# A nanobody against a MazG family protein

A methionine sits at the heart of this site, on a helix that sets hydrophobic side chains among glutamates. The target is a MazG nucleotide pyrophosphohydrolase family protein from Bacillota, and the binder is a nanobody. All structures and binding outcomes here are computed, not measured.

Target sequence: MSLNNFRDEAGEFLKLIAAKNDMSDTLKINMLEEEFNILKEVMDNPDKLKHQIYDMLFILFEIASDHQFDLDSEWNEGRKRKEAKYISTCKE

Starting nanobody: QVQLQESGGGLVQPGGSLRLSCAASGFTSDKGMMSWVRQAPGEGREWVSSILLRSGDTYYADSVKGRFTIARDNVKNTLYLLMDSLKSDDTAVYYCARYTPGPEGVSWGQGTQVTVSS

A model of the two together, with the target as the first chain:
């Protein structure tokens, strides 16, 4: 599955709340902050850490879905920039 | 299992006020938020207001900001929506919802009807 597929899956859960959704990015970012604080509390427990990583990813995908960001393209372009930088460094 | 029961709906004149209640039980954590969502006849669900359970921070749709107040009584585990300056456009079934990030998803009440007569 692609990042855009996970984005769309999370966006379908958001539609369960409201089709006319004008919840702000601030609300979602503040929810993400709460999940990050929990992550810090549980980081020594691998099972709970894994759960918190999933919950944070879910919120990030919800934000991306709300904006309809192309995450697959963003990932690929970012990887190409890193590869070009690494190859350029190695030529010298 | 999360259970949500709304009450307090009814018929009111434009400019009037109502207080909706949502009795909640079965919560296993204080993560996420509780929300009010409304649905007018023939329309999709519209988000109205949310409260984050850990922080208590509140959020409102532009259409209700300044007129509606969301509040929670943590001791009674009850969510409220105080509605002032009601308009005919506020006529809808109002649902209480519990959103938890991750796999638990969303839990819904059965709704309570609010009718603002023109």
């Amino acid at each position: 599955m692609s990042l855009n597929n996970f984005r769309d899956e999370a966006g379908e859960f958001l539609k369960l709340i409201a089709a006319k959704n004008d919840m702000s990015d601030t609300l979602k970012i503040n929810m993400l902050e709460e999940e990050f604080n929990i992550l810090k509390e549980v980081m020594d427990n691998p099972d709970k850490l894994k759960h918190q990583i999933y919950d944070m990813l879910f919120i990030l995908f919800e934000i991306a879905s709300d904006h309809q960001f192309d995450l697959d393209s963003e990932w690929n372009e970012g990887r190409k920039r890193k590869e070009a930088k690494y190859i350029s460094t190695c030529k010298e | 299992q999360v259970q949500l029961q709304e009450s307090g709906g009814g018929l009111v004149q434009p400019g009037g006020s109502l207080r909706l209640s949502c009795a909640a039980s079965g919560f296993t954590s204080d993560k996420g938020m509780m929300s009010w969502v409304r649905q007018a006849p023939g329309e999709g669900r519209e988000w109205v207001s949310s409260i984050l359970l850990r922080s208590g921070d509140t959020y409102y749709a532009d259409s209700v900001k300044g007129r509606f107040t969301i509040a929670r009584d943590n001791v009674k585990n009850t969510l409220y929506l105080l509605m002032d300056s009601l308009k005919s456009d506020d006529t809808a079934v109002y649902y209480c919802a519990r959103y938890t990030p991750g796999p638990e998803g969303v839990s819904w009440g059965q709704g309570t009807q609010v009718t603002v007569s023109s």

Numbering runs sequentially along each chain, not by an antibody scheme. Substitutions are always the binder's, and target residues are labelled as such.

That methionine, target M31, meets the binder's M33 in CDR1, L52 in CDR2 and Y99 in CDR3. Nearby, the binder's K31 and R54 pair with acidic side chains, while its framework residues R45 and W47 hydrogen-bond to the backbone of a target loop. Each mutant is compared with the incumbent, the best design so far.

## K31N, M33Q, L52N

With K31N, M33Q and L52N, the predicted interface is far worse than the incumbent's. K31 normally forms salt bridges with target E35 and D55, while M33 and L52 cover target L27 and M31. The mutant has no reliable pose, plausibly because neutral amides supply neither the charge nor the hydrophobic surface.

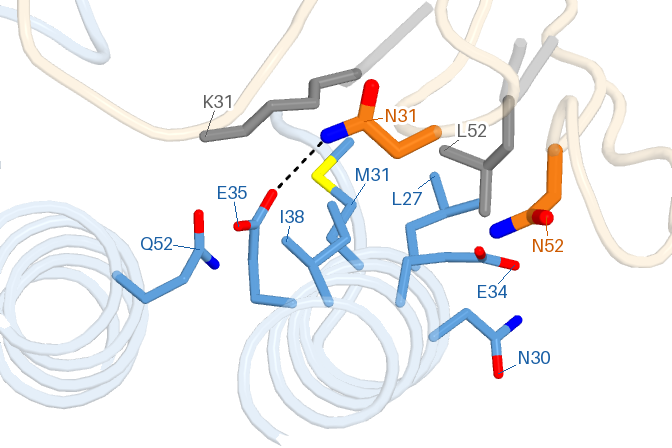
K31N and L52N near target M31, E34 and E35, with old side chains gray, new ones orange and target residues blue. Here and below, any dashes link polar atoms that lie close in one sampled model; the text counts only contacts that most of the models share.

## L52K, R54G, P101E

L52K, R54G and P101E make a much poorer predicted binder. Its placement is uncertain, but the old contacts suggest why: lysine brings charge to target L27 and M31, glycine gives up the salt bridge to target E41, and glutamate would face target E35 and D55.

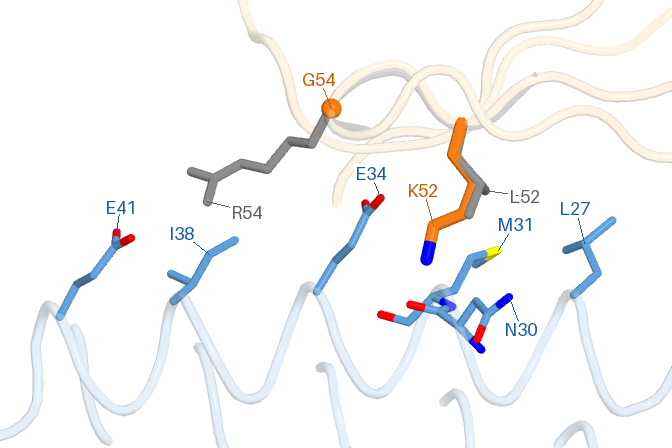
L52K and R54G, laid onto the incumbent's pose, near target L27, M31 and E41.

## Y59L, G102Y, V106F

The modelled hold of the Y59L, G102Y, V106F mutant is looser than the incumbent's. Leucine cannot keep Y59's hydrogen bond to target N30, and the new rings may crowd target D55 and I17. Without a dependable pose, these remain guesses.

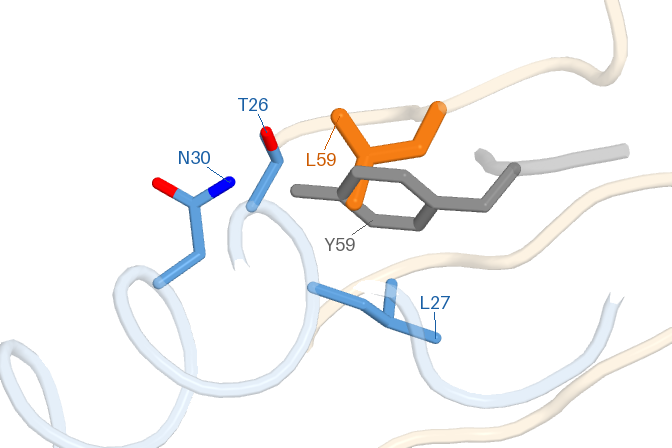
Y59L beside target T26, L27 and N30.

## T28E, K31R, D57L

Calculations indicate that T28E, K31R and D57L are together about neutral toward complex formation. Arginine preserves the salt bridges to target E35 and D55, L57 rests against target N30, and position 28 makes no lasting contact either way. The substitutions are not kept.

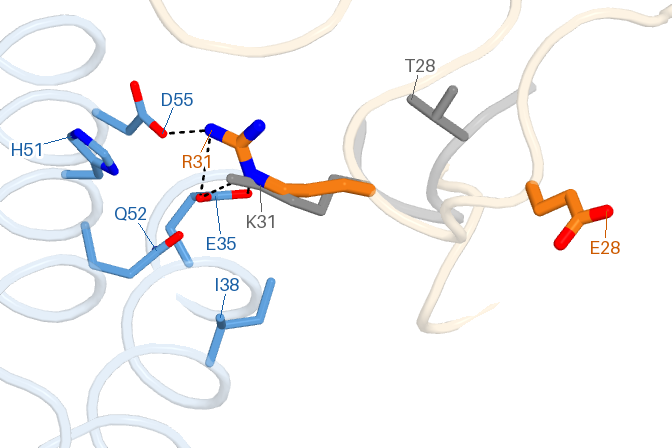
K31R and T28E, shown with target E35, I38 and D55.

## K31S, D57L, P103F

The predicted interface with K31S, D57L and P103F is roughly equal to the incumbent's. Serine loses the salt bridges, L57 again meets target N30, and F103 reaches target E9, Y54 and F58, which proline leaves unengaged. Gains may offset losses, and the starting design stays.

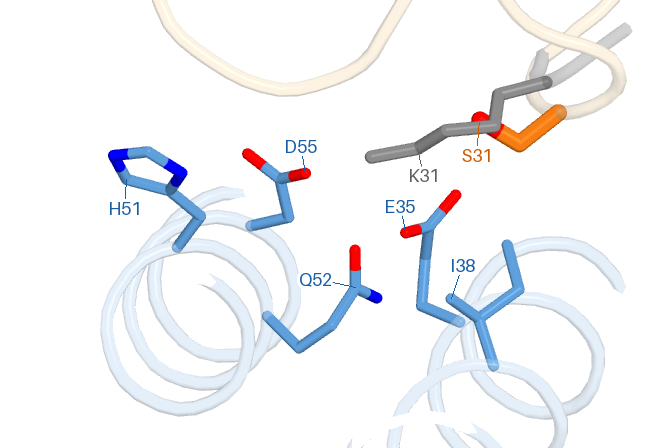
K31S near target E35, I38 and D55.

## L52Q, R54Y, Y59F

L52Q, R54Y and Y59F are predicted to give a far worse binder. No clear pose emerges. The substitutions put a polar group by target L27 and M31, remove the charge facing target E41 and delete the hydroxyl near target N30, and any of these could contribute.

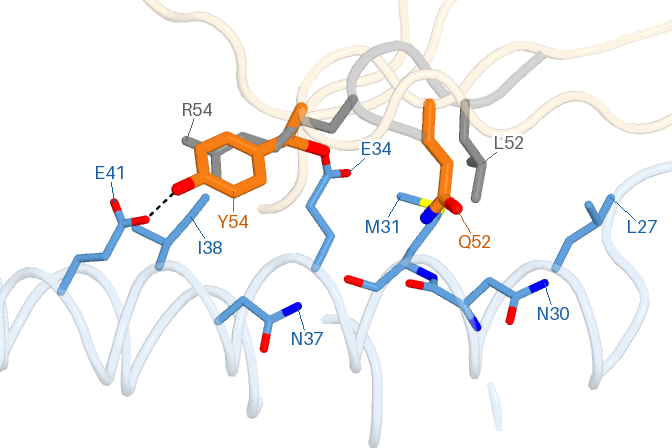
L52Q and R54Y near target M31, E34 and E41.

## L52Q, Y99F, G102Y

Against the incumbent, the L52Q, Y99F, G102Y mutant has a much looser computed hold. It cannot be placed reliably. Glutamine may again suit the leucine's hydrophobic seat poorly, and phenylalanine lacks the hydroxyl that Y99 offers target E62.

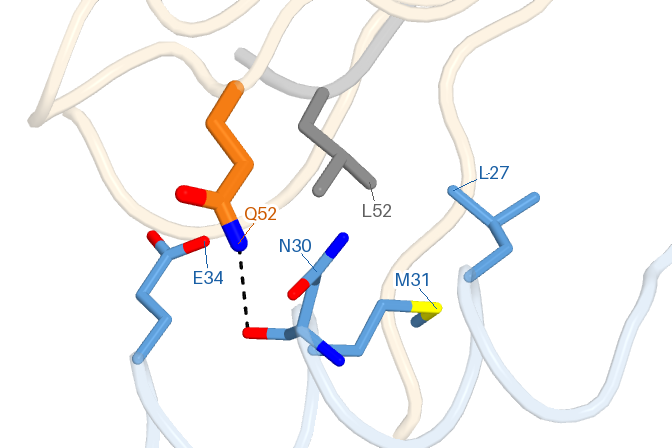
L52Q among target L27, N30, M31 and E34.

## K31I, R54L, Y59L

In the calculations, K31I, R54L and Y59L strongly disfavor complex formation. Hydrocarbon replaces the polar partners of target E35, D55, E41 and N30, and the pose becomes uncertain. Added hydrophobicity seems a poor exchange along this acidic stretch.

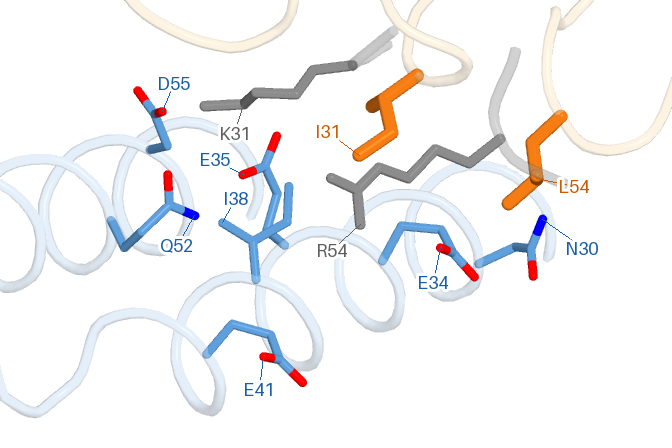
K31I and R54L near target E35, E41 and D55.

## M33L, Y59M, G102L

With M33L, Y59M and G102L, the modelled interface is far worse than the incumbent's. Branched leucine may fit target M23, L27 and M31 less well than flexible M33, and bulk at 102 may crowd target D55. The bond from Y59 to target N30 is presumably lost too, though no trustworthy pose confirms this.

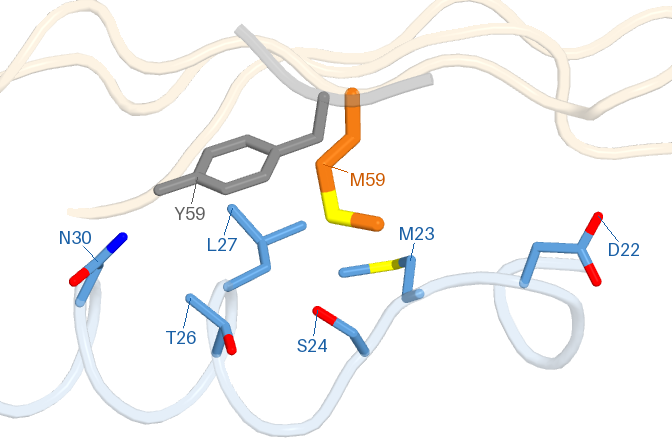
Y59M near target T26, L27 and N30.

## K31D, Y59M, G102R

K31D, Y59M and G102R yield a much weaker predicted binder. Its position is unresolved, but aspartate would face target E35 and D55, turning attraction into repulsion. That likely cost cannot be separated from the other changes.

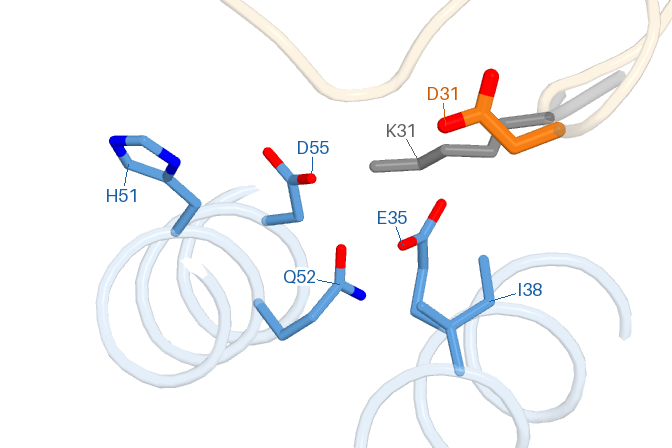
K31D near target E35, Q52 and D55.

## L52F, R54F, P101V

The L52F, R54F, P101V mutant's expected grip is far looser than the incumbent's. It has no convincing pose. A rigid ring may not fit where L52 nestles against the target helix, and F54 cannot pair with target E41.

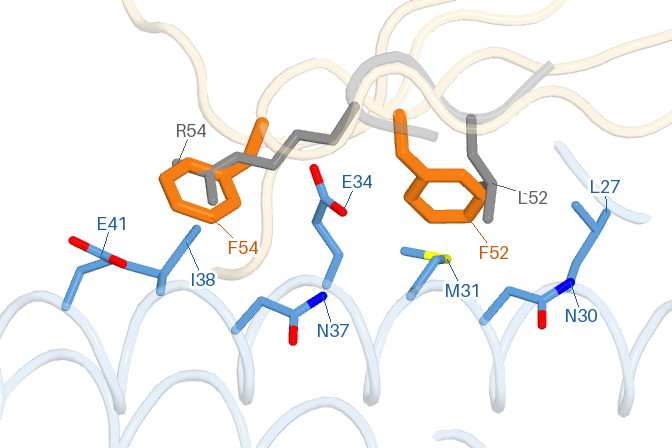
L52F and R54F near target M31, I38 and E41.

## Y99N, P101R, P103M

Y99N, P101R and P103M come out about neutral toward complex formation in the calculations. N99 trades the tyrosine's contacts with target I17, M31 and E62 for target F13, R101 only grazes target D55, and M103 finds no steady partner. The contacts do not explain why so little changes, and the incumbent stands.

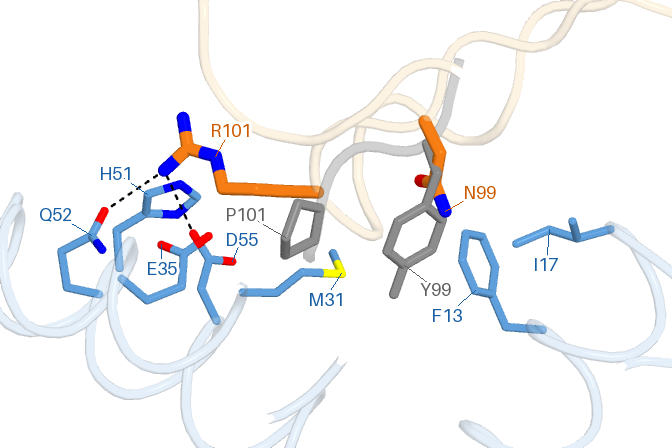
P101R and Y99N near target F13, I17 and D55.

## L52Y, D57L, Y59S

The computed interface for L52Y, D57L and Y59S is far worse than the incumbent's. The pose is unreliable. Since D57L is tolerated in other mutants, suspicion falls on the bulky ring at 52 and the loss of Y59's packing against target T26 and L27.

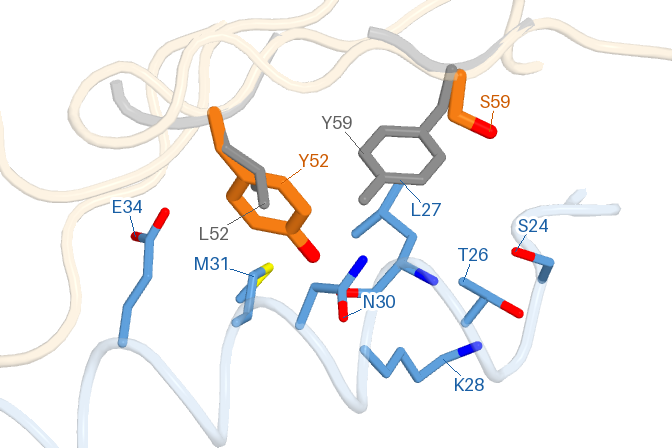
L52Y and Y59S, laid onto the incumbent's pose, near target T26, L27 and N30.

## S55R, Y59N, P101H

S55R, Y59N and P101H make a worse predicted binder. They alter the hydrogen-bonding partners of target E34 and N30 and replace the proline lying against target E35 and D55. With no settled pose, the cause stays open.

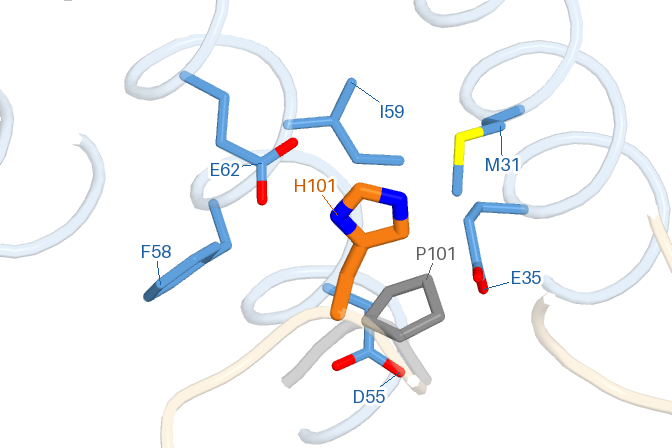
P101H near target E35, D55 and I59.

## R54Y, Y59I, P101K

With R54Y, Y59I and P101K, the modelled hold is much looser than the incumbent's. Lysine might suit target E35 and D55, but apparently cannot make up for removing the partners of target E41 and N30. The mutant's own contacts are uncertain.

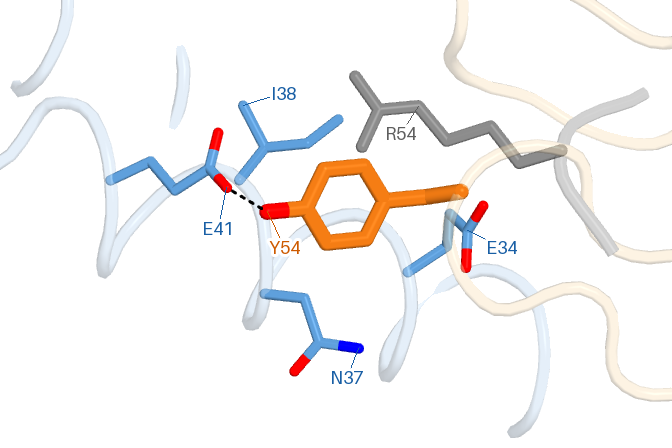
R54Y beside target E34, I38 and E41.

## K31R, P101S, V106Y

Calculations suggest that K31R, P101S and V106Y leave complex formation about unchanged. R31 keeps the lysine's salt bridges, S101 sits against target D55 and I59, and Y106 adds packing and a backbone hydrogen bond at target L16. The added contacts bring no evident net gain, so the starting design remains.

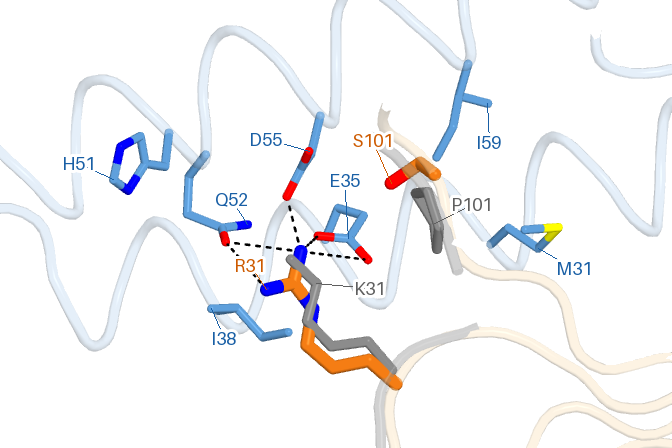
K31R and P101S near target E35, D55 and I59.

## D57Q, P103F, E104F

With D57Q, P103F and E104F, the predicted interface is better than the incumbent's. Q57 hydrogen-bonds to target N30, which aspartate only brushes. F103 lies against target E9, F13 and F58, and its backbone bonds to target Y54, whereas F104 merely skims target F13. Covering this aromatic patch while keeping K31's salt bridges is a plausible explanation, though no substitution is isolated. All three carry forward in the new incumbent.

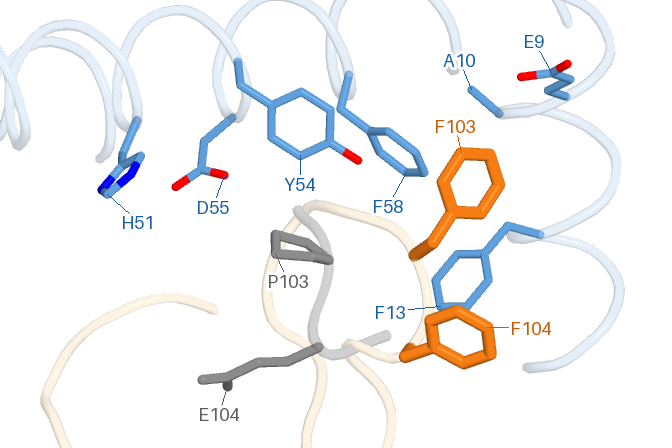
P103F and E104F near target E9, F13, Y54 and F58.

## Q57G, F103P, V106I

Q57G, F103P and V106I produce essentially no change in predicted binding. Glycine loses the bond to target N30, but I106 packs against target I17, and the restored proline now reaches target F13, Y54 and F58. Perhaps the retained F104 helps position the loop, so F103 cannot take sole credit for the previous gain. The incumbent is kept.

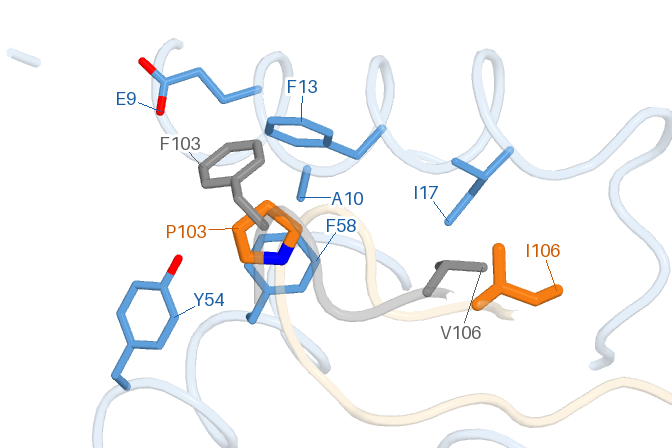
F103P and V106I near target F13, I17 and F58.

## K31H, Y59G, Y99L

Judged against the incumbent, the K31H, Y59G, Y99L mutant's predicted hold is firmer. H31 exchanges the salt bridges for a hydrogen bond to target E35 and still packs against target I38. G59 hardly reaches target L27, and L99 keeps only target I17. Elsewhere, Q57 gains packing against target N30, and R45 against target A18. Smaller side chains may let the surfaces settle together, but the contacts alone do not account for the improvement. All three substitutions are kept.

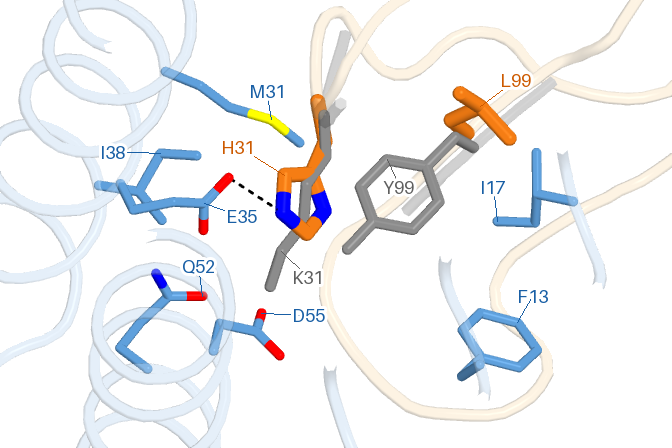
K31H and Y99L near target I17, M31, E35 and I38.

## The final design

The best design carries K31H, D57Q, Y59G, Y99L, P103F and E104F. Its modelled interface is confident, and it is predicted to bind far better than the start.

Final nanobody: QVQLQESGGGLVQPGGSLRLSCAASGFTSDHGMMSWVRQAPGEGREWVSSILLRSGQTGYADSVKGRFTIARDNVKNTLYLLMDSLKSDDTAVYYCARLTPGFFGVSWGQGTQVTVSS

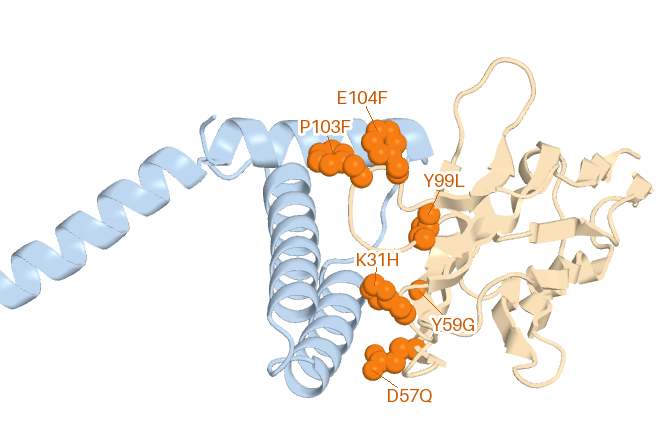
The whole final complex, with the target pale blue, the binder pale orange and side chains that differ from the start as orange spheres.

## What this target wants from a binder

The predictions favor a hydrophobic center with polar partners around it. Binder M33 and L52 cover target M23, L27 and M31, while S55 hydrogen-bonds to target E34 and R54 pairs with target E41. Every mutant that changes M33, L52 or R54 fares far worse, although always alongside other substitutions. Framework residues R45, E46 and W47, never varied, hold the target loop around K20.

In CDR3, the predictions favor nonpolar cover for target F13 and F58, from phenylalanine or a suitably placed proline at 103, and for target I17, from L99, V106 and W108. Glutamine at 57 appears to suit target N30. Binder position 31 accepts lysine, arginine or histidine, all able to donate a hydrogen bond to target E35, and even serine in one combination, so a salt bridge there seems optional. Y59 is replaced in many poorer mutants, yet the best design has glycine there, so it too is dispensable in the right company.

The combinations to avoid, on these predictions, put polar or aromatic residues at binder position 52, remove the positive charge at 54, place an acidic or purely hydrophobic side chain at 31, or add bulk at G102.